# Antibody Fv variants against a cyanobacterial helix-turn-helix protein

The target is a helix-turn-helix protein from Cyanobacteriota: MGRAGKALKQVLENYDISQNKLAVALGVRRSVVYRWYHELTDPTAETVAEIATALKSINPEAAAEFIRLYVGDFL

The starting Fv, with heavy chain (HC) and light chain (LC) each numbered sequentially: VH: QVQLVQSGAEVKKPGASVKVSCKASGYTFTDYGMEWVRQAPRQGLEWMGEIYSAFGTTRLNQKFKDRVTMTRDTSTSTVYMELSSLRSEDTAVYYCARSDSGKGFDYWGQGTLVTVSS VL: DIVMTQTPLSLSVTPGQPASISCRSSQSLVLAPDMTLLYWYLHKPGQPPQLLIYEASNRASGVPDRFSGSGSGTDFTLKISRVEAEDVGVYYCMQGMQFPLTFGGGTKVEIK

Predicted structure:
């Protein structure tokens, strides 16, 4: 499963952000976030930016950690 | 009160394009997605695609992928669906519907009749 | 694509009598134990469709309790305990499990 889904799962757990709260912030179905969280599908690169923006609206530290987990190893 | 108001009926020739608008009110536009569903005469309902209002991300039915474009304007809380290269089988009532996280299509527009005739 | 099959195609009901509509999917609609992606809509004459049931068994806001949904996996039922004149229309099931989202062919309910 992809790097974005793994990063998302860890951030939602570490920052106690529900899948439903993220789904509302993104304007997507709860099932879409469920599939990312359980690594059944991976977000596209375009969607990663939208996830980060949605996380920032909920908790800016969660958004920063999401990006760090997603691409931070390349720095 | 949630309300979805669509643009008026259209008559088009084969090969033309149509752009239907759907103006939302009574809720926070960017918290929801918008679905497009059509119904041809004496036929059932057919899902065309969806757009997530916050970021404009779309998921389109592959049947229409090359001919359908969905956009939104957050400043006017309006979603647009454009269908190009119209054929007579595209004659239908086109509905927009708000999608709630997990709760399906809870509010629907009044429908827009698009007639394609030669 | 997930094929949704509804039976019967039409149903004539005496007012006050029950009605039952079946919907079967070509694949399971259970994504998680608490997440069954099956929806019911009613399309009344002259009106847009309206949501009746979400996630197989939950009534949408404002839907009378004479409507109930049940089922799991691939086999689902919508029941109307006492049909009223305002219930006339075409009932559609829809799956949210897989894109494209697909509807059943519809069940027309009439009063006789």
């Amino acid at each position: 499963m992809g790097r974005a889904g793994k990063a998302l799962k860890q951030v939602l757990e570490n920052y106690d952000i529900s899948q439903n709260k993220l789904a509302v912030a993104l304007g997507v179905r709860r099932s879409v976030v469920y599939r990312w969280y359980h690594e059944l599908t991976d977000p596209t690169a375009e969607t990663v930016a939208e996830i980060a923006t949605a996380l920032k609206s909920i908790n800016p530290e969660a958004a920063a950690e999401f990006i760090r987990l997603y691409v931070g190893d390349f720095l | 009160q949630v309300q979805l108001v669509q643009s008026g009926a259209e008559v088009k020739k084969p090969g033309a394009s149509v752009k239907v608008s759907c103006k939302a009110s009574g809720y926070t536009f960017t918290d929801y997605g918008m679905e497009w569903v059509r119904q041809a005469p004496r036929q059932g309902l057919e899902w065309m695609g969806e757009i997530y209002s916050a970021f404009g991300t779309t998921r389109l039915n592959q049947k229409f992928k090359d001919r359908v474009t969905m956009t939104r304007d957050t400043s006017t809380s309006t979603v647009y669906m454009e269908l190009s290269s119209l054929r007579s089988e595209d004659t239908a009532v086109y509905y927009c519907a708000r999608s709630d996280s997990g709760k399906g299509f809870d509010y629907w527009g009044q429908g827009t009749l698009v007639t394609v005739s030669s | 694509d997930i094929v949704m099959t509804q039976t019967p195609l039409s149903l004539s009901v005496t007012p006050g009598q029950p009605a039952s509509i079946s919907c079967r999917s070509s694949q399971s609609l259970v994504l998680a134990p608490d997440m069954t992606l099956l929806y019911w809509y009613l399309h009344k004459p002259g009106q847009p469709p309206q949501l009746l049931i979400y996630e197989a068994s939950n009534r949408a806001s404002g839907v009378p309790d004479r409507f109930s949904g049940s089922g799991s996996g691939t086999d689902f039922t919508l029941k109307i305990s006492r049909v009223e004149a305002e219930d006339v229309g075409v009932y559609y099931c829809m799956q949210g499990m897989q894109f494209p989202l697909t509807f059943g062919g519809g069940t027309k309910v009439e009063i006789k």

All structures and binding outcomes here are computational predictions, and none has been measured.

## HC Phe55→Thr

HC Phe55, in CDR-H2, rests against target Leu26, Glu50 and Thr53. Our model suggests that threonine here greatly hinders recognition of the target. No reliable pose emerges. A small polar side chain probably cannot cover the surface that the ring spans.

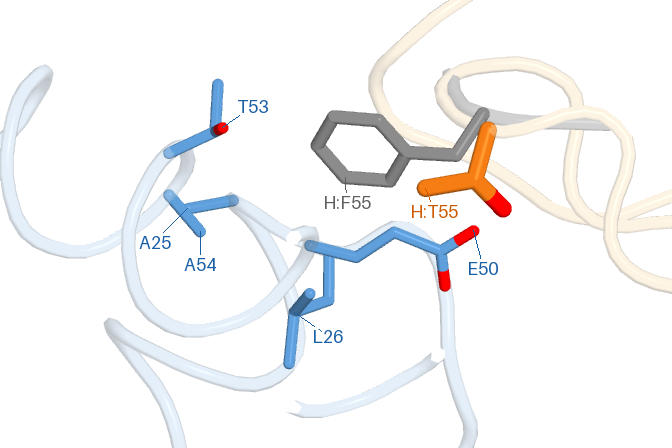
HC Phe55→Thr overlaid on the earlier pose near target Leu26, Glu50 and Thr53, with the old side chain gray, the new one orange and target residues blue. In every panel, a dashed line is a polar contact in that particular model; the text follows the consensus of the predictions, so the two can differ.

## HC Ser101→Glu

HC Ser101, in CDR-H3, hydrogen-bonds to the backbone of target Arg30. Carrying glutamate, the binder is predicted to interact much more weakly than the running best, still the starting design. Its placement is uncertain, but a long, charged side chain may not fit so close to the target backbone.

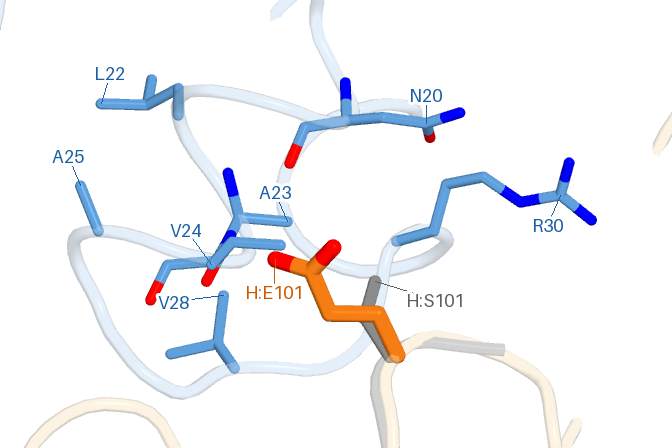
HC Ser101→Glu overlaid on the earlier pose near target Asn20, Ala23 and Arg30.

## LC Gly96→Thr

LC Gly96, in CDR-L3, grazes target Arg35. Predicted binding after the change to threonine is stronger, and this candidate becomes the running best.

The threonine lightly contacts target Arg29 as well as Arg35, while HC Ser101 now uses its own backbone to bond with that of target Arg30. Threonine may fill a little space or restrain a flexible loop.

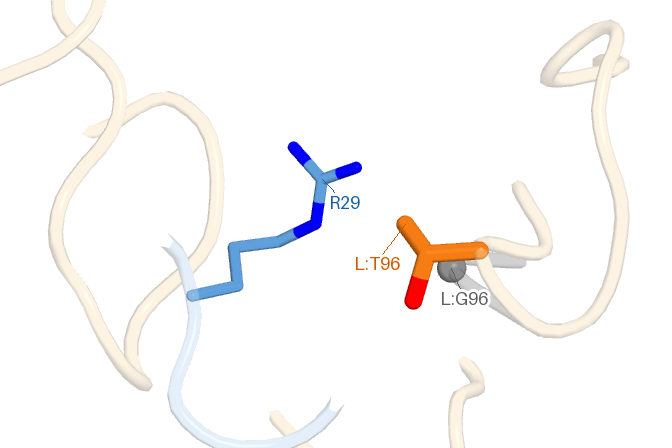
LC Gly96→Thr beside target Arg29.

## HC Glu50→Arg

HC Glu50, in CDR-H2, forms a salt bridge with target Arg29. Our model suggests that arginine here severely hinders recognition. The complex cannot be modelled with confidence. The likely cause is that reversing the charge turns attraction to target Arg29 into repulsion.

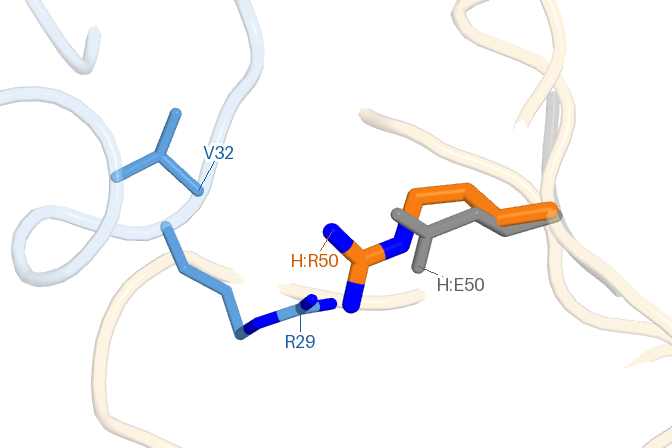
HC Glu50→Arg overlaid on the earlier pose near target Arg29 and Val32.

## LC Ala32→Tyr

LC Ala32, in CDR-L1, sits against target Tyr34. With tyrosine in its place, the binder forms a modelled interaction far weaker than that of the running best. There is no dependable pose to inspect, though a space that suits a methyl group may be too tight for a ring.

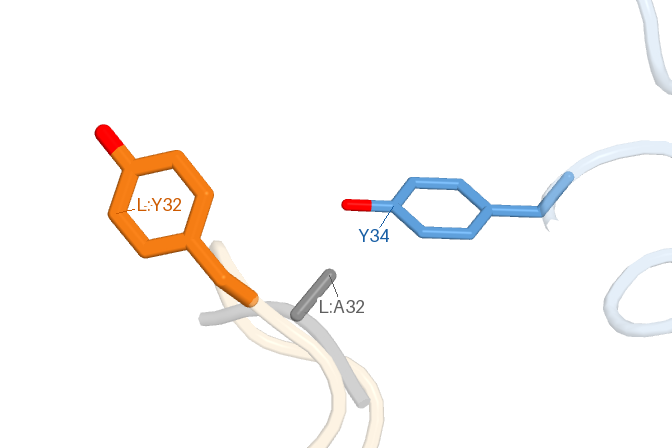
LC Ala32→Tyr overlaid on the earlier pose beside target Tyr34.

## HC Asp31→His

HC Asp31, in CDR-H1, only brushes target Val24 and Gly27. Computed binding after the change to histidine is much stronger, and it joins LC Thr96 in the running best.

The histidine lies against target Val24. Its flat, mostly neutral ring plausibly suits this nonpolar helix residue better than a carboxylate, which is costly to remove from water.

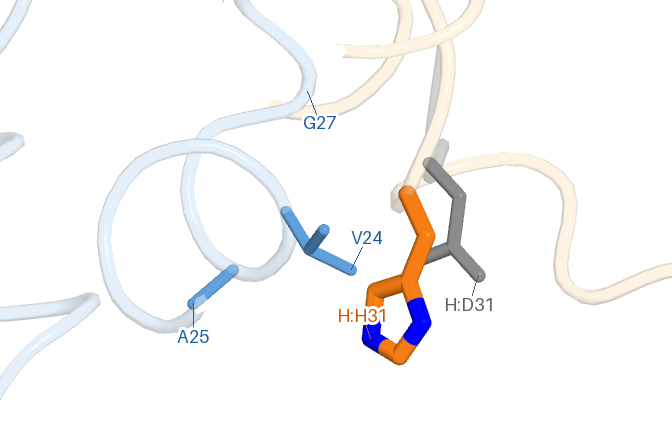
HC Asp31→His beside target Val24, Ala25 and Gly27.

## HC His31→Arg

This candidate replaces HC His31, the partner of target Val24, with arginine. Our model suggests that the change strongly hinders recognition. Arginine makes only glancing contact with target Val24 and Gly27, so a flexible, charged chain seems a poor substitute for the ring.

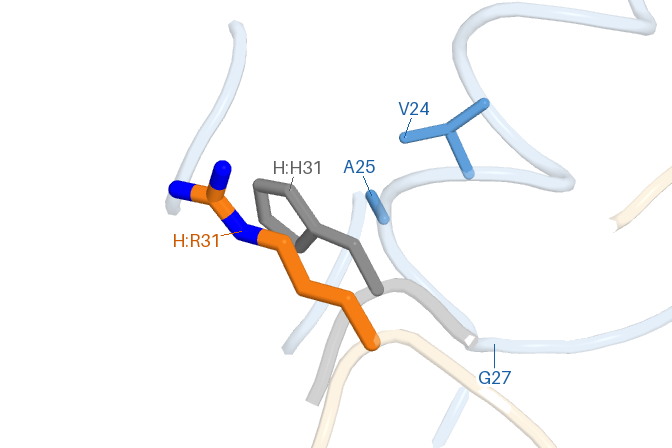
HC His31→Arg beside target Val24, Ala25 and Gly27.

## HC His31→Leu

HC His31, still against target Val24 in the running best, next becomes leucine. Carrying this change, the binder is expected to interact far more weakly. Leucine merely skims target Val24, Ala25 and Gly27, and a new hydrogen bond from the LC Asp34 backbone to target Arg30 does not compensate. Hydrophobicity alone appears insufficient, and shape may matter more.

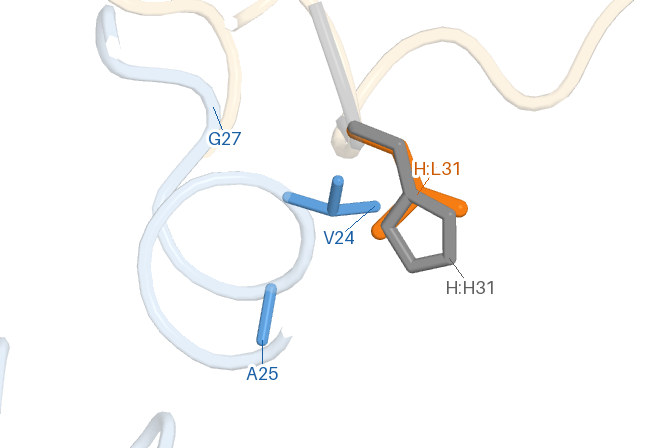
HC His31→Leu beside target Val24, Ala25 and Gly27.

## HC Ser101→Gly

In the running best, HC Ser101 hydrogen-bonds to target Asn20 and pairs backbone to backbone with target Arg30. Predicted binding with glycine here is much weaker.

The backbone bond survives, but the bond to target Asn20 goes. So do the backbone bond between HC Gly33 and target Gly27 and the packing of LC Thr96 against target Arg29, although HC Tyr52 gains a hydrogen bond to that arginine. Taken with the glutamate result, this suggests that a small hydroxyl side chain helps seat the loop and its neighbours.

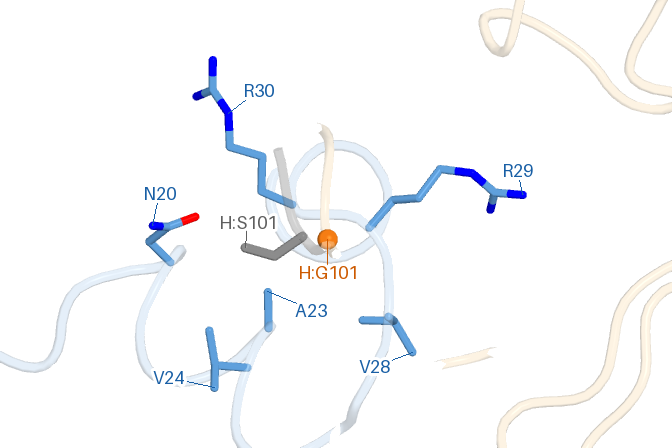
HC Ser101→Gly near target Asn20, Arg29 and Arg30.

## HC His31→Ala

Alanine trims away the HC His31 ring that covers target Val24. Our model suggests that this hinders recognition. Only faint contacts with target Val24 and Gly27 remain. The penalty is smaller than with arginine or leucine, perhaps because alanine gives up the packing without adding ill-fitting bulk.

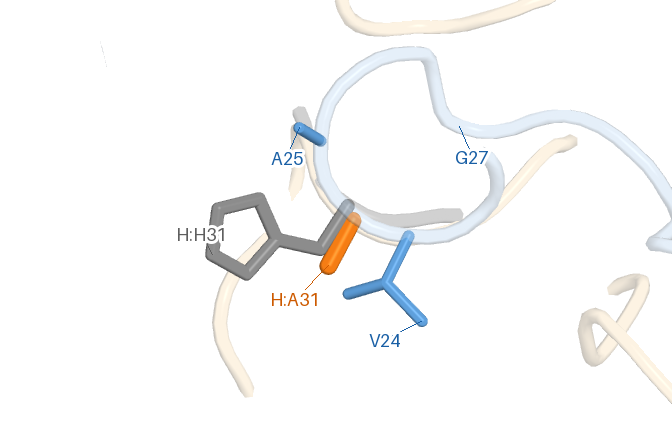
HC His31→Ala beside target Val24, Ala25 and Gly27.

## HC Tyr32→His

HC Tyr32, in CDR-H1, just reaches target Gly27. Carrying histidine, the binder forms a predicted interaction that roughly matches that of the running best, so tyrosine stays. Histidine keeps the same marginal contact, and either ring apparently serves.

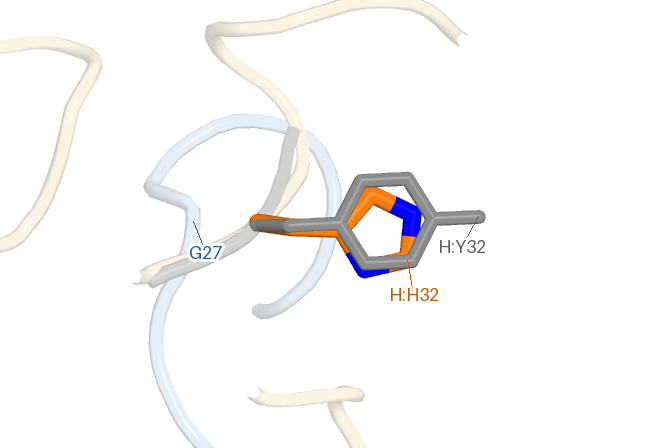
HC Tyr32→His beside target Gly27.

## LC Met35→Leu

LC Met35, in CDR-L1, lies across target Arg30, Ser31 and Tyr34. Modelled binding after the change to leucine is weaker. Leucine retains the contacts with target Ser31 and Tyr34 but loses Arg30, probably because its branched chain lacks methionine's reach.

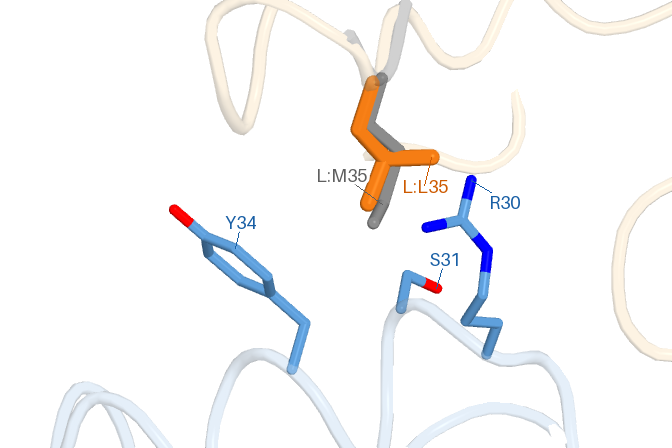
LC Met35→Leu beside target Arg30, Ser31 and Tyr34.

## HC Tyr32→Ile and HC Tyr52→Met

Two tyrosines change together: HC Tyr32, which grazes target Gly27, and HC Tyr52 in CDR-H2, which leans on target Val28. Our model suggests that the pair greatly hinders recognition.

Both new residues keep those contacts, but the backbone bond between HC Ser101 and target Arg30 disappears. The loops may shift indirectly, and neither change can be blamed alone.

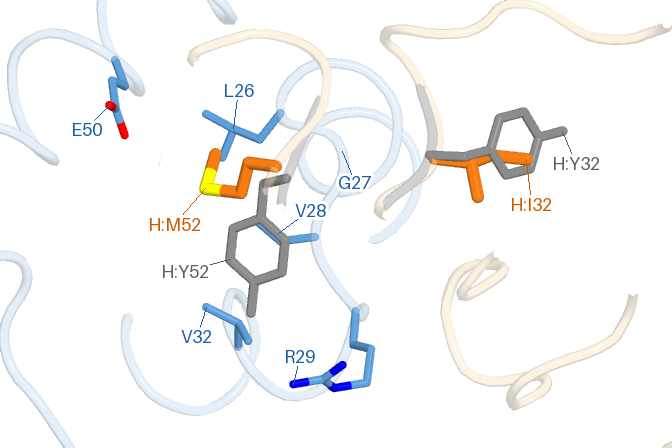
HC Tyr32→Ile and HC Tyr52→Met near target Gly27, Val28 and Arg29.

## HC Asp100→Glu

HC Asp100, in CDR-H3, has slight contact with target Arg29. Carrying glutamate, the binder is computed to interact much more weakly than the running best.

Glutamate finds no consistent target partner. HC Gly33 loses its bond to target Gly27, and LC Thr96 its packing against target Arg29. HC Ser101 trades its backbone pairing with target Arg30 for a side-chain bond. Since the charge is unchanged, aspartate's shorter length may be what supports the loop's shape.

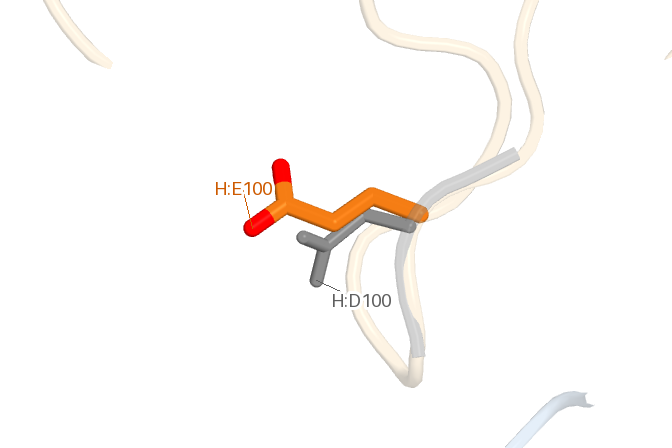
HC Asp100→Glu, with no target residue close enough to be drawn.

## HC Tyr52→Ala and HC Gly102→Thr

HC Tyr52 rests on target Val28, while HC Gly102, in CDR-H3, brushes target Arg30. Predicted binding after both changes is stronger, and the pair enters the running best.

HC Ala52 lightly contacts target Leu26, Gly27 and Val28, and HC Thr102 skims target Asn20 and Arg30. These sparse contacts do not explain the gain, and neither change is tested alone.

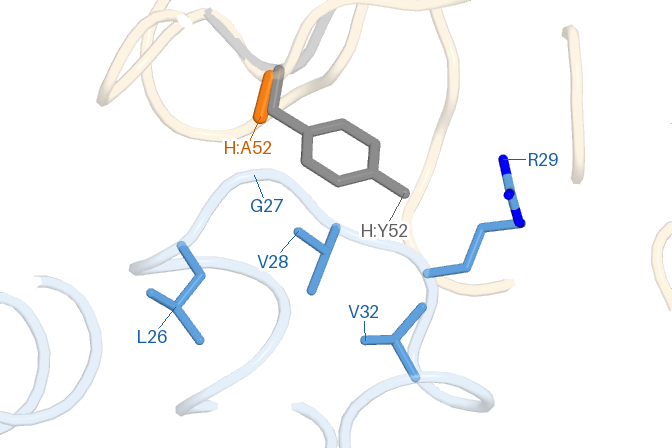
HC Tyr52→Ala near target Leu26, Gly27 and Val28.

## HC Thr102→Val

HC Thr102 sits at the edge of target Asn20 and Arg30, and valine swaps its hydroxyl for a methyl group. Our model suggests that this leaves recognition about the same, so threonine stays. Valine makes fuller contact with target Arg30 without evident benefit, and the hydroxyl appears dispensable.

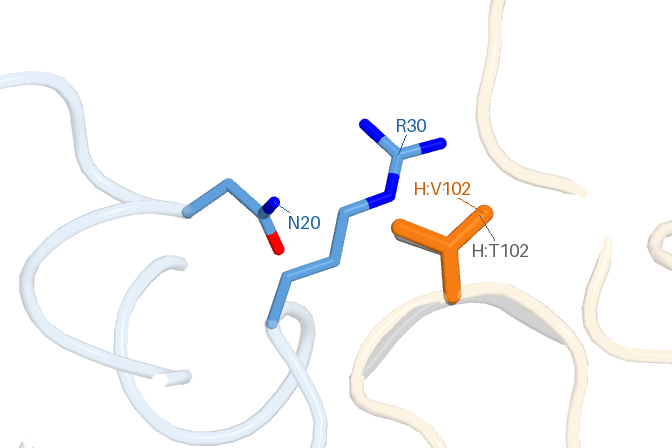
HC Thr102→Val beside target Asn20 and Arg30.

## The overall best design

The best candidate combines LC Gly96→Thr, HC Asp31→His, HC Tyr52→Ala and HC Gly102→Thr. Its interface is modelled confidently, and its predicted binding is much stronger than that of the starting design.

Its sequence: VH: QVQLVQSGAEVKKPGASVKVSCKASGYTFTHYGMEWVRQAPRQGLEWMGEIASAFGTTRLNQKFKDRVTMTRDTSTSTVYMELSSLRSEDTAVYYCARSDSTKGFDYWGQGTLVTVSS VL: DIVMTQTPLSLSVTPGQPASISCRSSQSLVLAPDMTLLYWYLHKPGQPPQLLIYEASNRASGVPDRFSGSGSGTDFTLKISRVEAEDVGVYYCMQTMQFPLTFGGGTKVEIK

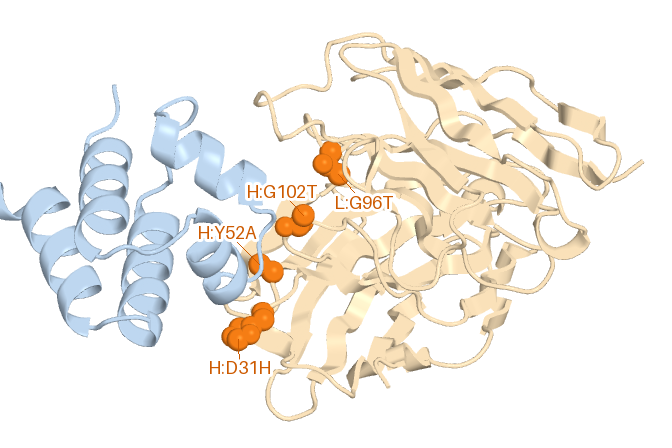
The whole final complex, with the target pale blue, the binder pale orange and side chains that differ from the start as orange spheres.

## What the predictions favor

The favored interface meets the target's arginines with acids: HC Glu35 and Glu50 pair with target Arg29, and LC Glu55 with target Arg30, though only HC Glu50 is varied here. LC Thr96 adds packing against target Arg29. The backbones of HC Gly33, LC Asp34 and LC Met97 bond to target Gly27, Arg30 and Arg35, respectively.

The predictions also favor rings at two sites, HC His31 against target Val24 and HC Phe55 across target Leu26, Glu50 and Thr53. Beside target Tyr34, they prefer the small LC Ala32 and the long, flexible LC Met35. In CDR-H3, they prefer the short HC Asp100 and the small, polar HC Ser101, which links target Asn20 and Arg30. HC position 102 accepts threonine or valine alongside HC Ala52.

They argue against a positive charge at HC position 50, a bulky ring at LC position 32, and the non-aromatic replacements tried at HC positions 31 and 55. Even conservative changes at HC Asp100 and LC Met35 carry a predicted cost, so side-chain length and shape deserve as much care as charge.